The target is acylphosphatase from Chalcidoidea.

Target sequence: MASDDPLAHEPLVSVEFEVYGKVQGCSFTKYVRELCQRLGIVGWVKNSKTGTIVGKMQGPQALIDQMAQWLSTVGSPESEIHHCEFKDLCTVTKPGYKGFAVRF

Starting minibinder sequence: DDEDFFLFLMFLLFFSLRRIYRKYRKRGDEERAEREFERAIRFFEELLRRVGLPPKVEEVRKAIYNPEAFRKYERAYRRYLRRQ

Computed backbone of the complex, before any changes:
Amino acid sequence: MASDDPLAHEPLVSVEFEVYGKVQGCSFTKYVRELCQRLGIVGWVKNSKTGTIVGKMQGPQALIDQMAQWLSTVGSPESEIHHCEFKDLCTVTKPGYKGFAVRF
Amino acid sequence: DDEDFFLFLMFLLFFSLRRIYRKYRKRGDEERAEREFERAIRFFEELLRRVGLPPKVEEVRKAIYNPEAFRKYERAYRRYLRRQ
């Protein structure tokens, strides 16, 4: 256990997302940042000009799957998620970002 | 800090369970509500394990309508957000 990090051997997955619904004005981007930072997922998230939440996340497949489920079904308190789209799903050899940040 | 993050996650789980209850169980769709409860609980258990925190999500499920439990989690949630 202490000698191996099983996450170090998982393929890294990259995916872009867009969350539709009543999702702005409820601190959605702050929740995404907090979850991703604690999980070790890198990337970015922002409020789009069209009223959605958009972003890109990269990390181990199991964690990306969990975040995708959270984005699609749970979301921040007070949010109402209607639909979530994912695109450009691929594997990457190394992270493209140093951490997870909210963009503006 | 780990304790604050744990309470933050419990607040999110508590909110998720309340949302499911309001959407499905109050409408009499109990089978759907139970599936969504289990999905939310499994997600938070796995999240807790991955960050090295105790997977004690059952307390939140049992406390969903307990006013004191709600206030405890709500206070921790507000504290956590103020630090952000």

All structures and changes in binding described here are computed predictions, not laboratory measurements.

## Step 1: Arg19Phe

Arg19, in binder helix 1, hydrogen bonds to the backbone of target Val74 and Ser76. The Arg19Phe variant is predicted to lose affinity relative to the starting design and is set aside. It cannot be placed reliably on the target, but a phenyl ring cannot replace arginine's hydrogen bonds, which may account for the loss.

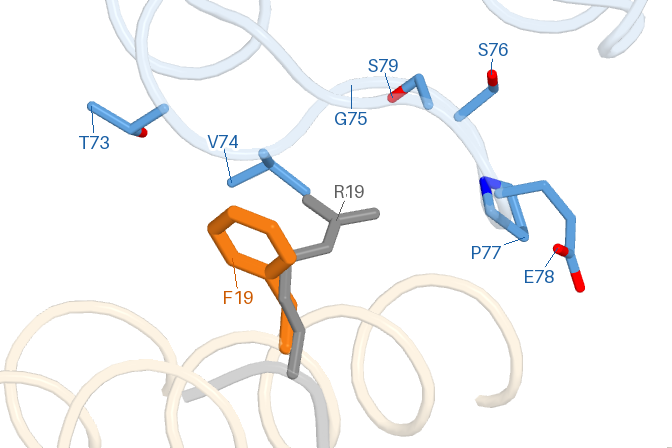
Arg19Phe, overlaid on the earlier design's pose, with the old side chain in gray, the new one in orange and target residues Thr73 through Ser79 in blue. Here and below, any dashes link polar atoms that lie close in one sampled model; only those that persist from model to model count as bonds in the text.

## Step 2: Arg39Tyr + Gln84Tyr

Arg39, in binder helix 2, rests against target Gln69, while the binder's C-terminal Gln84 lies against target Glu34. With Arg39Tyr + Gln84Tyr, the result is a looser predicted binder than the starting design, and neither swap is kept. The modelled arrangement is too uncertain to show what either tyrosine does.

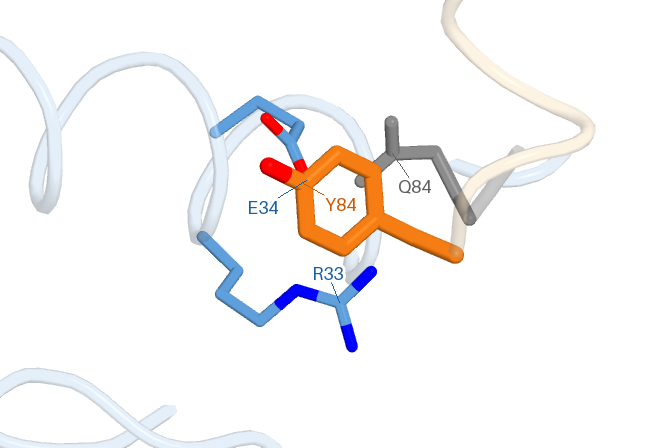
Gln84Tyr, with target Arg33 and Glu34.

## Step 3: Phe5Gln + Phe15Leu

In binder helix 1, Phe5 packs against target Arg38 and Phe15 against target Pro77. Phe5Gln + Phe15Leu appears unfavorable to predicted binding, so the starting design stays. No dependable pose emerges. Flat rings stack well on both arginine and proline, so the loss of either ring could be responsible.

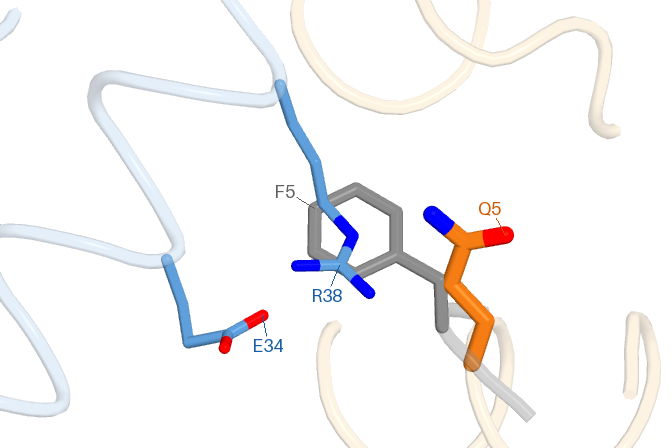
Phe5Gln, with target Glu34 and Arg38.

## Step 4: Arg50Trp

Arg50, in binder helix 2, leans on target Leu63. Arg50Trp has a roughly neutral influence on computed binding and is not carried forward. The variant's position on the target is uncertain, leaving no contacts with which to explain the result.

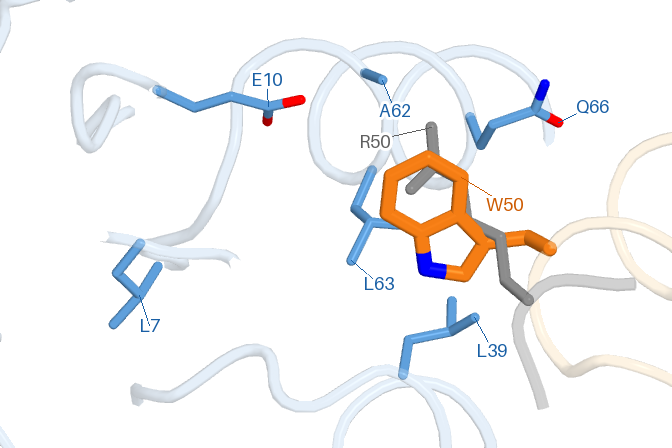
Arg50Trp, with target Leu7, Glu10, Leu39, Ala62, Leu63 and Gln66.

## Step 5: Asp1Glu

The binder's N-terminal Asp1 only grazes target Arg38. According to the model, Asp1Glu leaves binding essentially unaffected, and the starting design is retained. Glutamate makes the same marginal contact, suggesting that a longer side chain of the same charge adds little here.

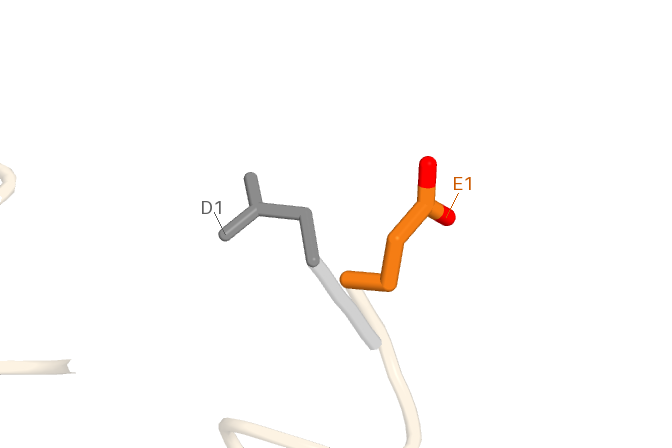
Asp1Glu, with no target residue near enough to be drawn.

## Step 6: Phe8Met

Phe8, in binder helix 1, sits against Tyr31 and Glu34 on a target helix. The Phe8Met variant is expected to gain affinity and becomes the best design so far.

Met8 keeps both partners and also reaches target Leu35. Binder Phe5, Leu12 and Phe43 pick up contacts with target Leu35, Ser76 and Gln69, respectively, while binder Tyr80 leaves target Glu34. Methionine is nonpolar but flexible, and probably follows this helical surface better than a rigid ring does.

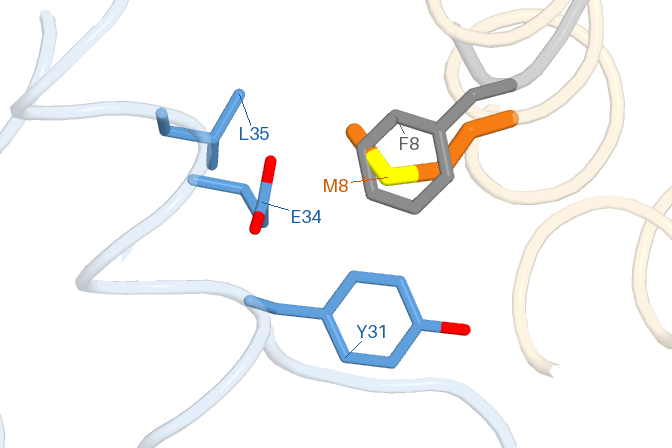
Phe8Met, with target Tyr31, Glu34 and Leu35.

## Step 7: Phe11Asp + Val51Phe

Phe11, in binder helix 1, contacts target Pro77, and Val51, in binder helix 2, contacts target Arg38. Evaluating Phe11Asp + Val51Phe gives a looser predicted binder than the best design so far, and the pair is dropped.

Asp11 has no stable partner, whereas Phe51 stays on target Arg38. New hydrogen bonds join the backbone of binder Asp1 to target Arg38 and binder Arg19 to the backbone of target Ser79. However, binder Arg50 loses its bond to target Gln66, and binder Tyr77 leaves target Pro77. A charge near the proline or excess bulk at position 51 could be the cause.

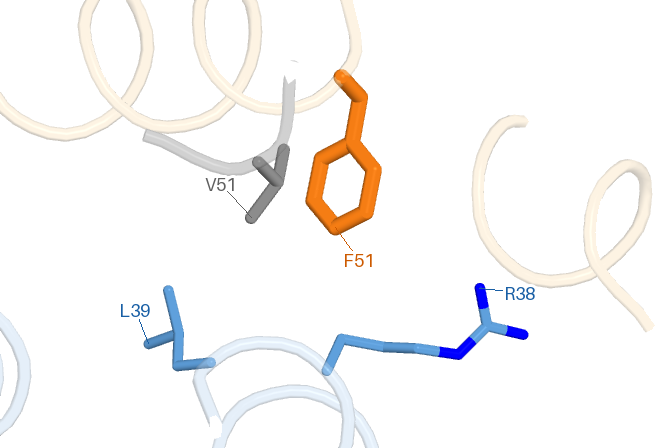
Val51Phe, with target Arg38 and Leu39.

## Step 8: Asp1Ser + Phe11Ala + Leu12Ser

Binder Asp1 now has no persistent target contact. In helix 1, Phe11 lies on target Pro77, and Leu12 on target Tyr31, Ser76 and Pro77. Placed in the best design so far, Asp1Ser + Phe11Ala + Leu12Ser seems favorable to modelled binding, and all three swaps are kept.

The Ser1 backbone hydrogen bonds to target Arg38. Ala11 and Ser12 only brush target Tyr31 and Pro77, with Ser12 also skimming Trp70, Val74 and Gly75. Elsewhere, the backbone of binder Met8 bonds to target Tyr31, binder Arg19 bonds to the backbone of target Pro77, and binder Val51 reaches target Leu39. Smaller side chains may let helix 1 settle closer to the target, although no single swap can be credited.

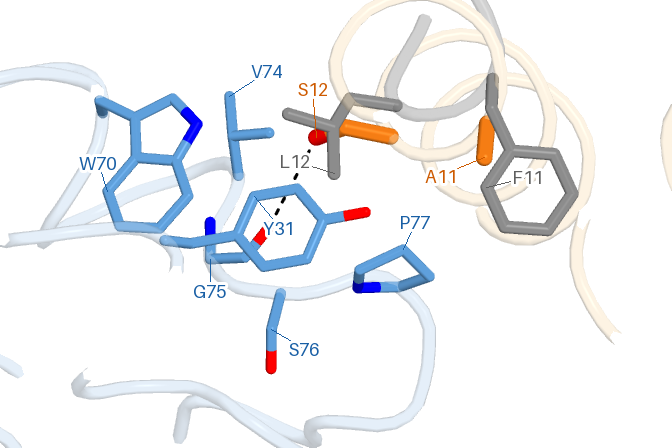
Leu12Ser and Phe11Ala, with target Tyr31, Trp70 and Val74 through Pro77.

## Step 9: Arg50Ser

Binder Arg50 touches target Leu63 and hydrogen bonds to target Gln66. Arg50Ser favors predicted binding and is carried forward.

Ser50 keeps the bond to Gln66 and gives up Leu63. Binder Leu9 now meets target Leu35 and binder Ser12 bonds to target Trp70, while binder Leu47 loses contact with Gln66. Since bulky tryptophan is neutral in the starting design, the benefit plausibly comes from a short polar side chain that supplies the hydrogen bond in less space.

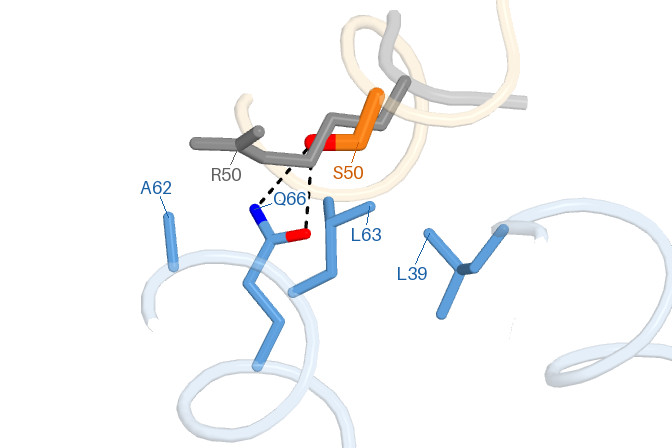
Arg50Ser, with target Leu39, Ala62, Leu63 and Gln66.

## Step 10: Tyr77Phe + Tyr80Phe

In the current model of binder helix 4, Tyr77 packs against target Tyr31, Pro77 and Glu78, and Tyr80 against target Glu34. According to the model, Tyr77Phe + Tyr80Phe increases binding, and both swaps are adopted.

Neither phenylalanine holds a steady contact with the target. Instead, binder Met8 gains target Lys30 and binder Leu81 gains target Pro77. Removing the hydroxyl groups may allow helix 4 to shift, but the contacts do not clearly explain the gain.

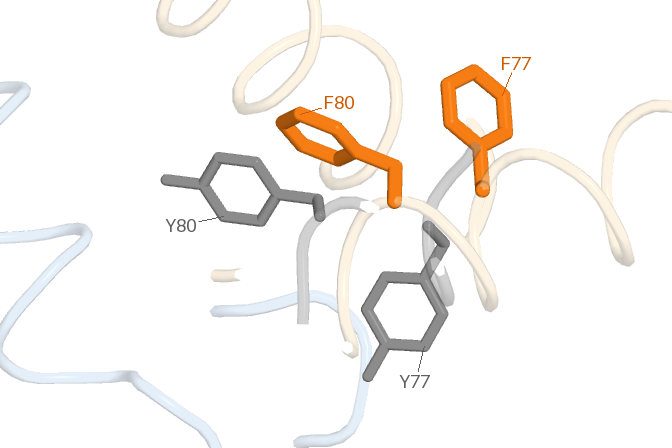
Tyr77Phe and Tyr80Phe, with the old binder overlaid on the new pose and no target residue near enough to be drawn.

## Step 11: Phe15Pro + Phe44Asn + Val51Ala

Binder Phe15 rests on target Pro77. In binder helix 2, Phe44 contacts target Val74, and Val51 contacts target Arg38 and Leu39. The Phe15Pro + Phe44Asn + Val51Ala variant is predicted to lose a great deal of affinity and is discarded.

Pro15 still meets Pro77, but Asn44 disengages. Ala51 loses Leu39 while keeping Arg38, to which its backbone now bonds. Among other shifts, binder Ser1, Phe5 and Met8 lose contacts with target Arg38, Glu34 and Lys30, respectively. Proline may distort helix 1, and the other swaps remove nonpolar surface from helix 2, so any of them could contribute.

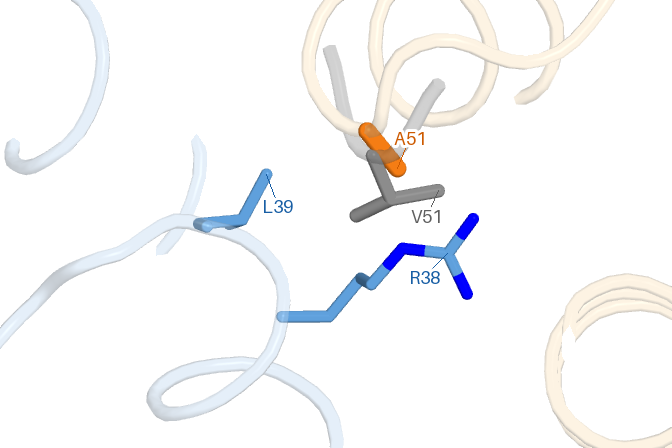
Val51Ala, with target Arg38 and Leu39.

## Step 12: Tyr21Lys + Ala40Lys

Neither Tyr21 in binder helix 1 nor Ala40 in helix 2 consistently touches the target. With Tyr21Lys + Ala40Lys, the result is a tighter predicted binder than the best design so far, and both swaps are kept.

Lys21 remains outside the interface, whereas Lys40 hydrogen bonds to the backbone of target Thr73 and lies along target Val74. Lysine suits such a site because its hydrocarbon stem can cover valine while its amine reaches a carbonyl. These contacts may underlie the gain, but an indirect effect of Lys21 cannot be excluded.

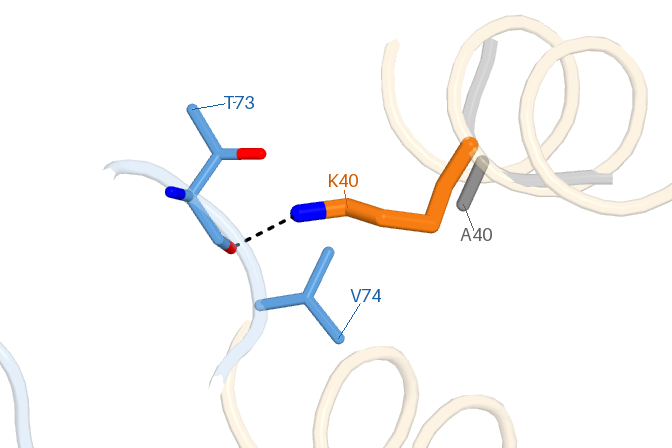
Ala40Lys, with target Thr73 and Val74.

## Step 13: Met8Phe + Arg19Lys

Binder Met8 spans target Lys30, Tyr31 and Glu34, and its backbone bonds to Tyr31. Binder Arg19 now bonds to the backbone of target Ser79. In the best design so far, Met8Phe + Arg19Lys appears strongly unfavorable to computed binding and is not adopted.

Phe8 retains only the packing against Tyr31, and binder Phe5 and Leu9 both lose target Leu35. Lys19 bonds to the backbone of target Ser76, Pro77 and Ser79, so added hydrogen bonds do not guarantee a better prediction. The poorer packing agrees with the preference for methionine in step 6, though the lysine may share responsibility.

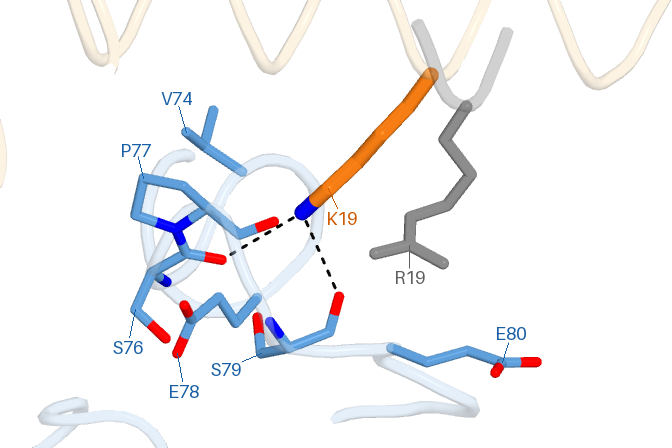
Arg19Lys, with target Val74 and Ser76 through Glu80.

## Step 14: Phe15Ser + Phe43Val

Binder Phe15 covers target Pro77, while Phe43, in binder helix 2, nestles among target Gln66, Gln69, Trp70 and Val74. Phe15Ser + Phe43Val strongly disfavors predicted binding, and neither swap is kept.

Ser15 still touches Pro77 and bonds to the backbone of target Glu78, while Val43 falls short of Gln66. Binder Leu47 gains target Trp70, but binder Phe5, Met8 and Phe44 lose target Glu34, Lys30 and Val74, respectively. The small replacements probably cannot cover the surface that the rings do.

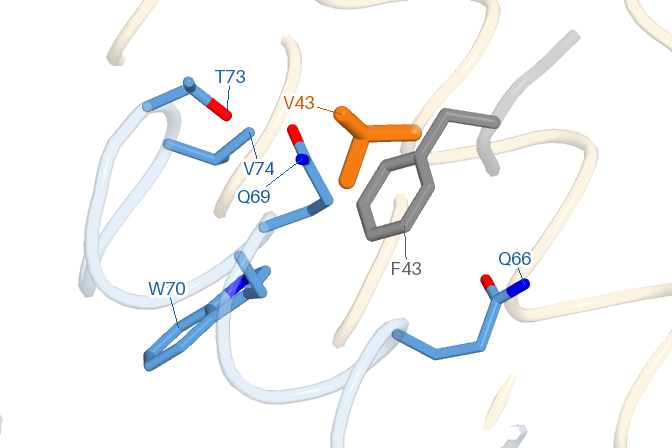
Phe43Val, with target Gln66, Gln69, Trp70, Thr73 and Val74.

## Step 15: Phe15Met

Here binder Phe15, the partner of target Pro77, is changed alone. According to the model, Phe15Met decreases binding, so phenylalanine stays.

Met15 still contacts Pro77, now joined by binder Ala11, and binder Lys40 adds a bond to target Thr73. However, the hydrogen bonds from binder Met8 to target Tyr31 and from binder Ser12 to target Trp70 disappear, as does the packing of Ser12 against Tyr31. A ring on the proline may position helix 1 in a way that a flexible chain cannot.

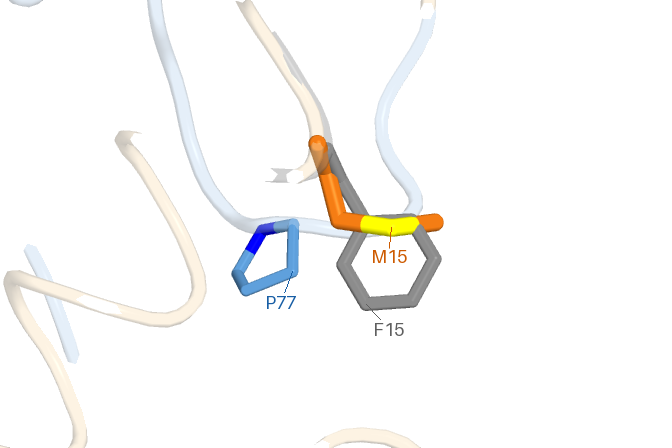
Phe15Met, with target Pro77.

## Step 16: Phe43Tyr

Binder Phe43 contacts target Gln66, Gln69, Trp70 and Val74, and this swap adds a hydroxyl to its ring. The Phe43Tyr variant is expected to lose affinity and is set aside.

Tyr43 hydrogen bonds to the backbone of Gln66 and Trp70 but loses Val74, and binder Leu47 parts from Gln66. Those backbone groups belong to a helix and are probably already paired, so the new bonds may not repay the disturbed packing.

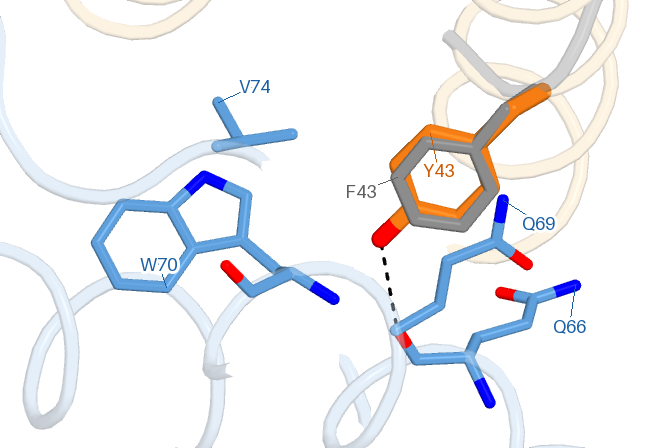
Phe43Tyr, with target Gln66, Gln69, Trp70 and Val74.

## Step 17: Ser1Asn + Phe15Val

Binder Ser1 at this point only skims target Arg38, and binder Phe15 lies on target Pro77. Evaluating Ser1Asn + Phe15Val gives a far looser predicted binder than the best design so far, and the pair is dropped.

Asn1 remains marginal, and Val15 still meets Pro77. As with Phe15Met, binder Lys40 adds a bond to target Thr73 while binder Ser12 loses target Tyr31 and Trp70. Binder Met8 also leaves target Lys30. The resemblance points toward the missing ring, perhaps compounded by valine's low helix propensity, but the swaps are not separated.

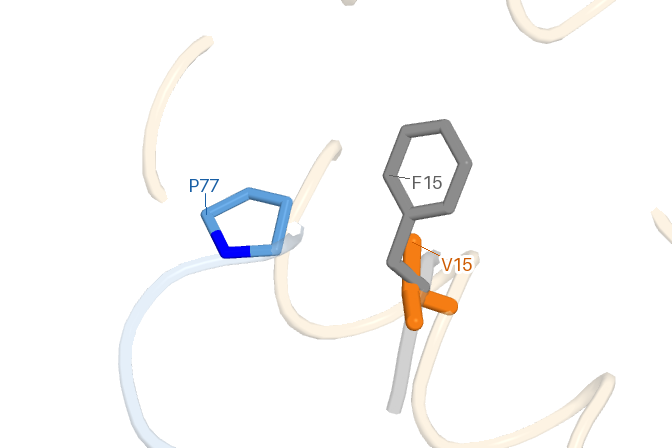
Phe15Val, with target Pro77.

## Final design

The overall best is the design from step 12, which carries Asp1Ser + Phe8Met + Phe11Ala + Leu12Ser + Tyr21Lys + Ala40Lys + Arg50Ser + Tyr77Phe + Tyr80Phe. Its predicted binding is far better than that of the starting design, and its interface is modelled with confidence.

Final sequence: SDEDFFLMLMASLFFSLRRIKRKYRKRGDEERAEREFERKIRFFEELLRSVGLPPKVEEVRKAIYNPEAFRKYERAFRRFLRRQ

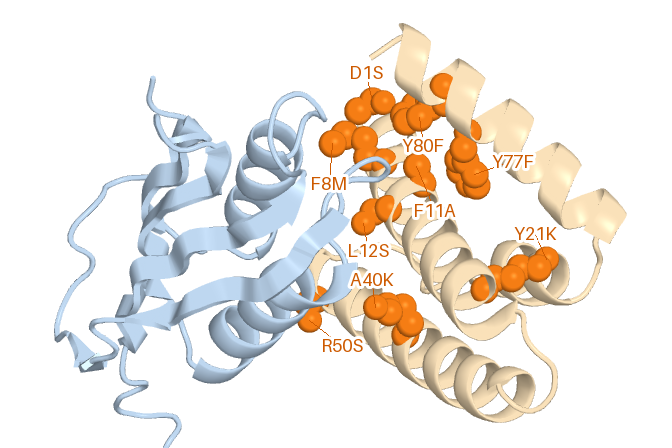
The final complex, with the target in pale blue, the binder in pale orange and the side chains that differ from the start as orange spheres.

## What the predictions favor

Binder helices 1 and 2 carry most of the interface. Against the target helix spanning Lys30 to Leu39, the predictions favor a nonpolar face of binder Phe5, Met8, Leu9, Leu47 and Val51, with methionine preferred over phenylalanine at position 8. Beside the target loop from Gly75 to Ser79, they favor a ring at binder position 15 to cover the proline and Arg19 to bond to the backbone. Small residues at binder positions 11 and 12 also appear to suit this region, although they enter as part of a group.

Along the target helix from Gln66 to Val74, the favored binder has Phe43 and Phe44 for packing, a short polar Ser50 facing target Gln66, and a long Lys40 reaching target Thr73. In binder helix 4, phenylalanines at positions 77 and 80 are jointly preferred to tyrosines, while Leu81 and the terminal Gln84 make the direct contacts.

The predictions argue most consistently against replacing binder Phe15, since every variant lacking it fares worse. They also disfavor tyrosine at position 43 and phenylalanine at position 19. Evidence from combined swaps further cautions against shrinking Phe43 or Phe44, and against trading nonpolar packing for extra hydrogen bonds.